Editing a nanobody against a GerMN domain protein

Our starting design is a nanobody set against a GerMN domain-containing protein from Pseudonocardiaceae, possibly one domain of a longer chain. Every structure and binding effect here is computed, not measured at the bench.

The target: MKRALVMVALLLAGCGVQPTAPIGGSRATGAVIYLVQDGEVTPVLRPTRHESSKLSALELLAEGATPGGLYTTEVPRELGPRSVDGVTVTVTADVAALSTVAVTQIVCTAAIPQPVTLRGGGQTRGPLSCPV

The starting nanobody: QVQLVESGGGLVQAGGSLRLSCAASGRISKIKQVGWFRQAPGKERESVAAIKWKPTTQHYADSVKGRFTISRDNSKNTVYLQMNSLKPEDTAVYYCAAIIADEDKLGELEEYWGQGTQVTVSS

This is the structural model for those sequences.
Amino acid sequence: MKRALVMVALLLAGCGVQPTAPIGGSRATGAVIYLVQDGEVTPVLRPTRHESSKLSALELLAEGATPGGLYTTEVPRELGPRSVDGVTVTVTADVAALSTVAVTQIVCTAAIPQPVTLRGGGQTRGPLSCPV
Amino acid sequence: QVQLVESGGGLVQAGGSLRLSCAASGRISKIKQVGWFRQAPGKERESVAAIKWKPTTQHYADSVKGRFTISRDNSKNTVYLQMNSLKPEDTAVYYCAAIIADEDKLGELEEYWGQGTQVTVSS
Repeated sequence: MKRALVMVALLLAGCGVQPTAPIGGSRATGAVIYLVQDGEVTPVLRPTRHESSKLSALELLAEGATPGGLYTTEVPRELGPRSVDGVTVTVTADVAALSTVAVTQIVCTAAIPQPVTLRGGGQTRGPLSCPV
Repeated sequence: QVQLVESGGGLVQAGGSLRLSCAASGRISKIKQVGWFRQAPGKERESVAAIKWKPTTQHYADSVKGRFTISRDNSKNTVYLQMNSLKPEDTAVYYCAAIIADEDKLGELEEYWGQGTQVTVSS
């Protein structure tokens, strides 16, 4: 593949600059979460220190809107994301009590291409697809 | 995939202006938004501004509101950050990033980052 051919040549070129990996400093990683802006559920890119997972994106969503007041959220801070397994998202919060907007934010943030089943508080919602 | 290349950084005196460019290439028809972010040494990367495609709207961090303007030129597939009234606190590496939708997968988005451009504001 192109990396194998280039890597052989570049290993002779010098230290600190490699075509396949960043060298030192911070890495560019992020997560897309869905927040509310002007009444619409919208994707927002959050920079992260580590590579994100579907579960960690839901944890970020539960932390709330970013500083600066650009966005709002209907997702409760006590959402309690527990797992993402296949199409099933499990949280500790009572999912029957979540607003339609909050459910939309959660389902879209989970980034599952199939309809999502949301479980929490002994309740189930779904299957649901991200409508946005 | 999409490639993003930032340009326009440099050294400027406080109170001065710079315009950053983020040129996109590749599968650009699926871009839903582009954002500018910045990272000062030893600090976490933070959001500065974002522009969405449909409908076109702009958003700014409070620390830059009124001083920075994000815009796009569809004919050049380029997003700009006009930075006016620059302060030493604006010194950072500035990154653009895009959120891109997969046409045949509902709710699937990917993010792509540029390599960054240095902005240094001297007092």

Numbering runs sequentially along each chain, not by an antibody scheme. The nanobody's framework residues Phe37 and Trp113 cover Leu45 and Pro47 on a target strand, and its CDR3 residues Ile99 and Leu109 meet nearby Val32 and Pro43. Its Gln33, Lys52 and His59 hydrogen-bond to the target's Pro43 backbone, Thr42 and Gln37, respectively.

We begin with L106K in CDR3, which is predicted to be neutral. Leucine and lysine alike only graze the target's Pro113, so there is probably little to gain or lose. The starting design remains the current lead.

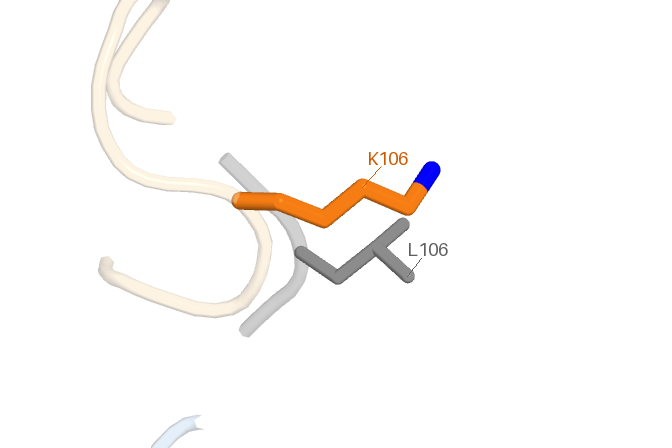
L106K, with the old binder overlaid on the new pose, the old side chain gray and the new one orange; target residues, blue in the close-ups, are too distant to appear. In every panel, a dashed line is a polar contact in that particular model; the text goes by what most predictions agree on, which may be fewer bonds.

The next mutant pairs H59L in CDR2 with G107Y in CDR3 and is predicted to bind better. Leu59 gives up histidine's hydrogen bond to the target's Gln37 but stays against it, trading contact with Leu70 for Tyr71. Tyr107 lies against the target's Ala111 and Pro113, where glycine offered almost nothing. The pose shifts, bringing the binder's Ser47 onto target Leu70. Added nonpolar contact may explain the gain, though we cannot apportion it. Both edits are kept.

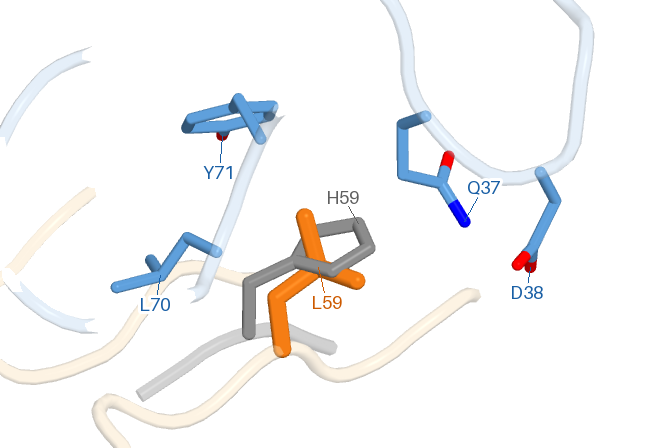
H59L beside target Gln37, Asp38, Leu70 and Tyr71.

E111A, in CDR3, is predicted to be helpful. Glutamate lay against the target's Gly30 and Leu45; alanine keeps the Leu45 contact and forms a backbone-to-backbone hydrogen bond with target Ala28. As the pose shifts, the binder's Glu110 forms a salt bridge with target Arg27, and its Tyr112 settles against that arginine. Removing a charge from a nonpolar spot plausibly lets the backbones approach. This becomes the current lead.

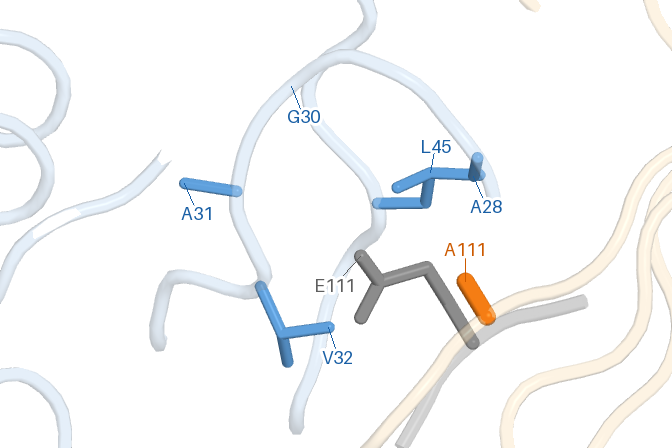
E111A among target Ala28, Gly30, Val32 and Leu45.

With L109Y and A111R together in CDR3, the predicted effect is negative. Tyr109 keeps leucine's contacts with the target's Val32 and Pro43 and adds Tyr34. Arg111 retains the backbone bond, reaches target Val32 and hydrogen-bonds to the Gly30 backbone. Crowding, or a charge in nonpolar surroundings, may outweigh those additions. Neither edit is kept.

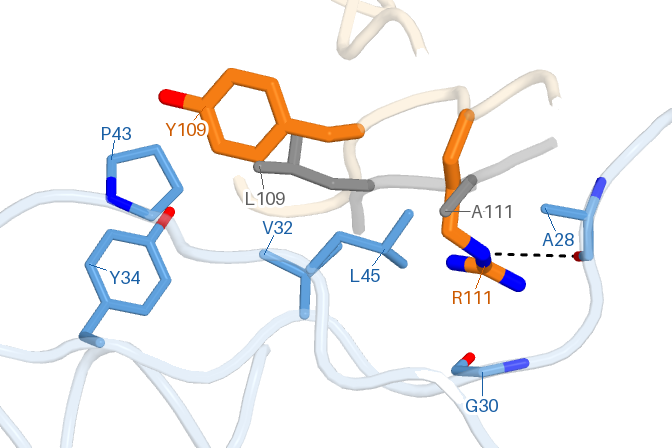
A111R and L109Y with target Ala28, Gly30, Val32, Tyr34, Pro43 and Leu45.

Y107E is predicted to be harmless. Glutamate still touches the target's Pro113 but loses tyrosine's contact with target Ala111, which suggests the ring is dispensable. With no gain, the current lead keeps tyrosine.

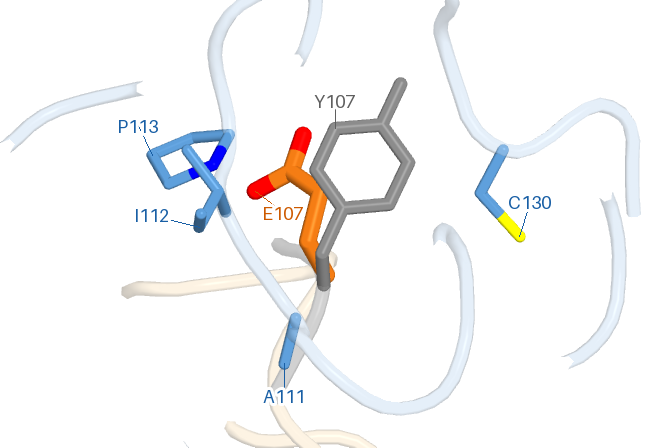
Y107E near target Ala111, Ile112, Pro113 and Cys130.

L109F alone is predicted to be strongly deleterious and is discarded. Like tyrosine earlier, phenylalanine adds the target's Tyr34 to leucine's partners, Val32 and Pro43. No lost contact explains the drop, but a rigid ring may fit this site less well than a branched chain.

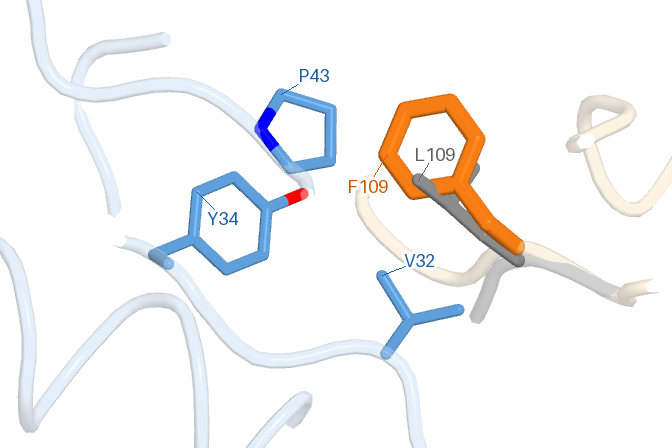
L109F against target Val32, Tyr34 and Pro43.

The CDR3 mutant carrying I99F and Y112W is far less likely to bind, by the model. Isoleucine rested on the target's Val44 and Leu45, whereas phenylalanine meets Val32 and Pro43. Trp112 adds target Ser26 to tyrosine's Arg27 contact. The pose shifts and the binder's Leu109 loses Pro43, so Phe99 may be displacing its neighbor, although either edit could be responsible. Both are dropped.

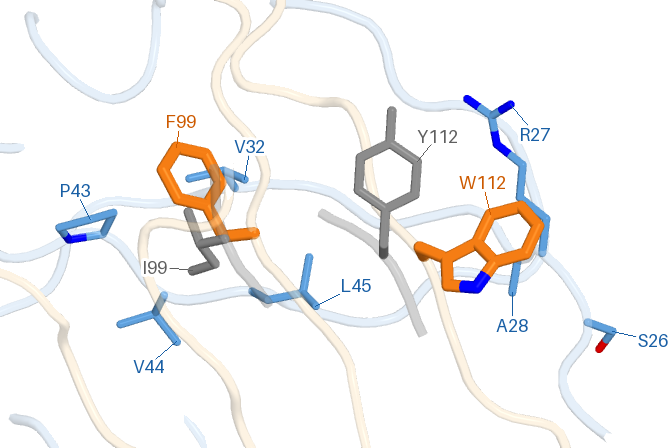
I99F and Y112W with target Ser26, Arg27, Val32, Pro43, Val44 and Leu45.

For I99V, the predicted effect is strongly negative. Just one carbon shorter, valine loses the target's Val44 and only brushes Leu45. Isoleucine's reach seems necessary to fill this nonpolar space, and it stays.

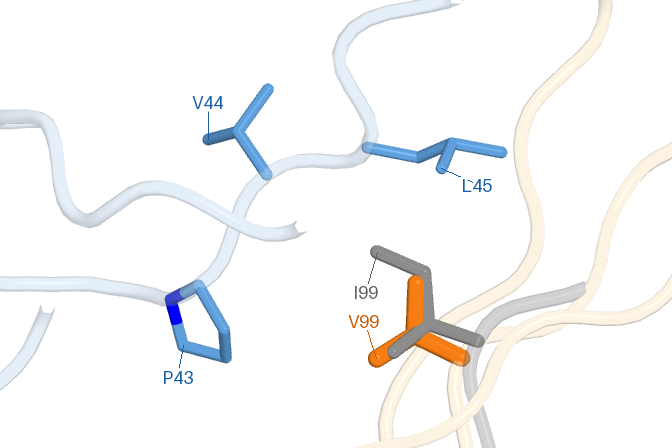
I99V beside target Pro43, Val44 and Leu45.

Y112N is predicted to be neutral. Tyrosine leaned on the target's Arg27, while asparagine finds no lasting partner. The pose shifts, and the binder's Ala111 loses its bond to target Ala28 as its Trp113 gains one to the Thr29 backbone, perhaps in compensation. The current lead is unchanged.

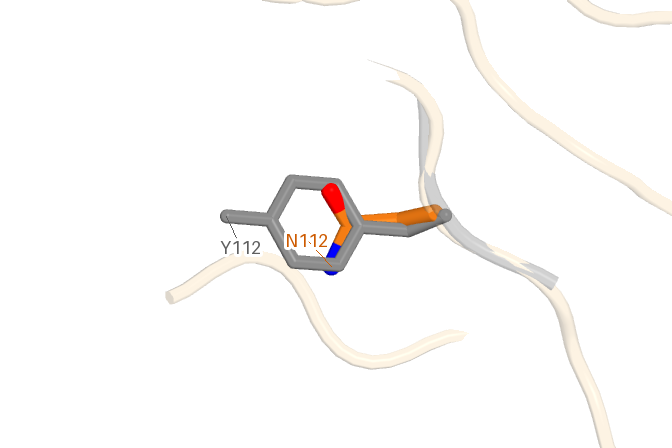
Y112N, with the old binder overlaid on the new pose and no target residue near enough to draw.

In CDR2, T56I with L59P is predicted to be beneficial. Neither residue at 56 holds a steady target contact. Pro59 keeps leucine's contacts with the target's Gln37 and Tyr71 and adds Leu70. Nearby, the binder's Thr57 now hydrogen-bonds to Gln37, and its Pro55 meets target Glu40. Proline restricts the backbone and may set CDR2 in a favorable shape, though Ile56 could contribute indirectly. Both enter the current lead.

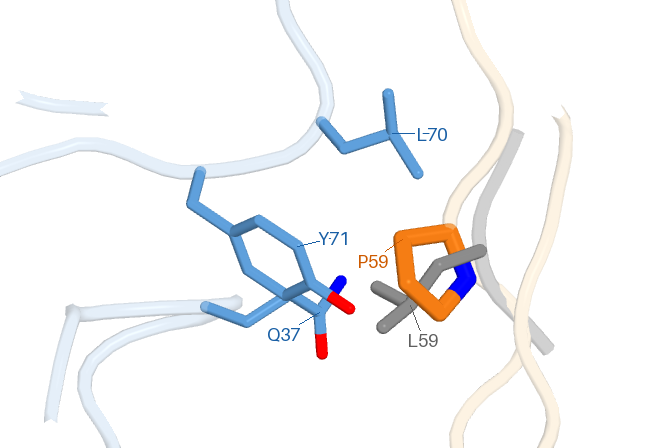
L59P against target Gln37, Leu70 and Tyr71.

P59H, which restores the starting residue, is predicted to bind much worse. Histidine hydrogen-bonds to the target's Gln37 and Asp38 but abandons Leu70 and Tyr71. The binder also loses its Thr57 bond to Gln37, its Ser47 contact with Leu70 and its Pro55 contact with Glu40. The new hydrogen bonds apparently cannot replace that fit, so proline stays.

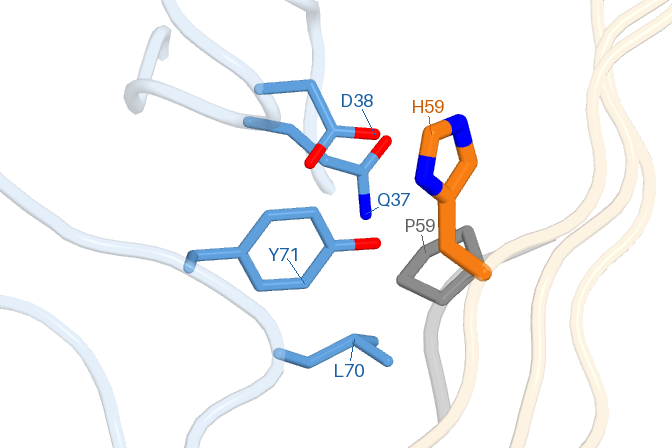
P59H with target Gln37, Asp38, Leu70 and Tyr71.

Combining T57S with P59H is predicted to be very harmful. Ser57 loses threonine's hold on the target's Gln37, and His59 again bonds to Gln37 while leaving Leu70 and Tyr71. Since histidine alone has a large predicted cost, we learn little about serine. Neither is retained.

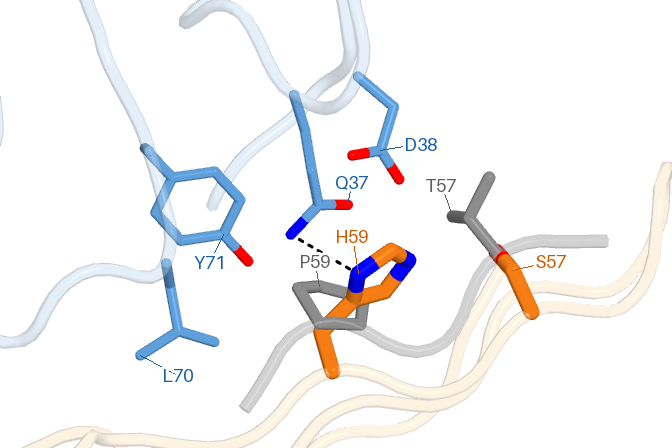
P59H and T57S near target Gln37, Asp38, Leu70 and Tyr71.

Another CDR2 mutant, A50Y with P55Y, is much less likely to bind, by the model. Ala50 only skimmed the target's Tyr71, while Tyr50 presses against it and Thr42. Tyr55 keeps little of proline's contact with target Glu40. The binder's Thr57 and Ser47 lose Gln37 and Leu70, so added bulk or the missing proline may unsettle CDR2. The current lead stands.

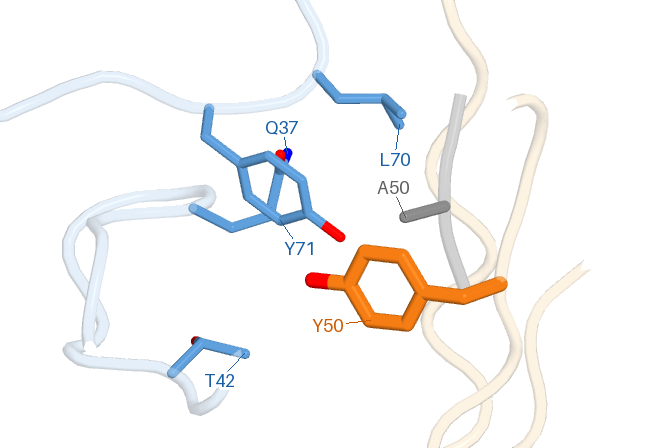
A50Y among target Gln37, Thr42, Leu70 and Tyr71.

A97V, at the base of CDR3, has a positive predicted effect. Both residues make only glancing contact with the target's Leu45, and the binder's Phe37 and Ile99 actually lose their contacts with it. The contacts do not explain this gain. Valine is carried forward.

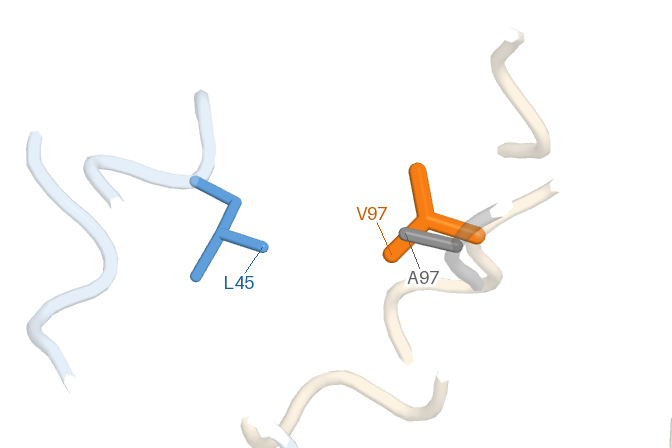
A97V next to target Leu45.

P55F in CDR2 with A111Y in CDR3 is predicted to bind far worse. Phe55 extends proline's contact with the target's Glu40 to Gln37 and Thr42. Tyr111 spreads over target Thr29, Gly30, Val32 and Leu45, exchanging alanine's Ala28 bond for one to the Gly30 backbone. Meanwhile, the binder's Ile99 loses target Val44. Either ring may disturb a close fit, and both are dropped.

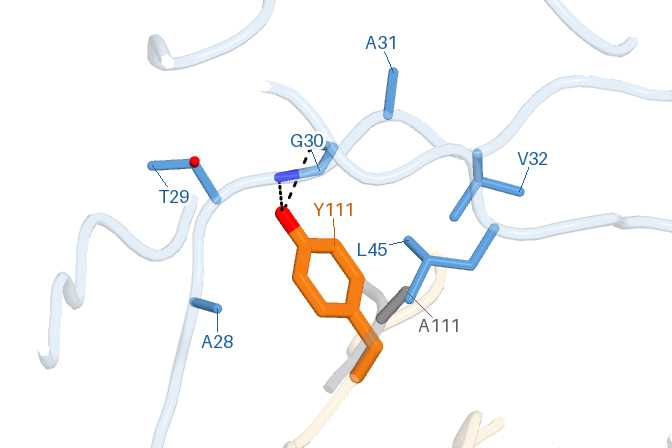
A111Y with target Ala28, Thr29, Gly30, Val32 and Leu45.

The best design overall carries T56I, H59P, A97V, G107Y and E111A. It is predicted to bind far better than the start, with a confidently modelled interface.

The final nanobody: QVQLVESGGGLVQAGGSLRLSCAASGRISKIKQVGWFRQAPGKERESVAAIKWKPITQPYADSVKGRFTISRDNSKNTVYLQMNSLKPEDTAVYYCVAIIADEDKLYELEAYWGQGTQVTVSS

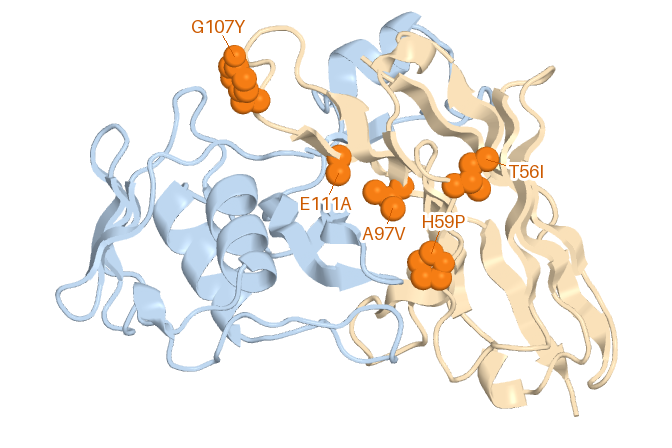
The final complex, with the target pale blue, the binder pale orange and side chains that differ from the start as orange spheres.

So what does this target want? Over its Val32 and the strand from Pro43 to Pro47, the predictions favor nonpolar side chains of closely matched size: the binder's Ile99 and Leu109, flanked by Phe37 and Trp113, with valine preferred to alanine at 97. They favor a small alanine at binder position 111, within a stretch whose backbone bonds to target Gly25, Ser26 and Ala28. In the final model, the binder's Glu110 and Glu108 add salt bridges to target Arg27 and Lys54, though these go untested.

At the target's Gln37, Leu70 and Tyr71, the predictions favor the binder's Pro59, with Thr57 supplying a hydrogen bond and Pro55 alongside. Binder positions 106, 107 and 112 tolerate the polar replacements tried. The model argues against histidine at 59, valine at 99 and phenylalanine at 109 and, less certainly because they come in pairs, against bulky replacements at 50, 55, 99 and 111. On this surface, a predicted gain seems to depend more on fit than on touching more of the target.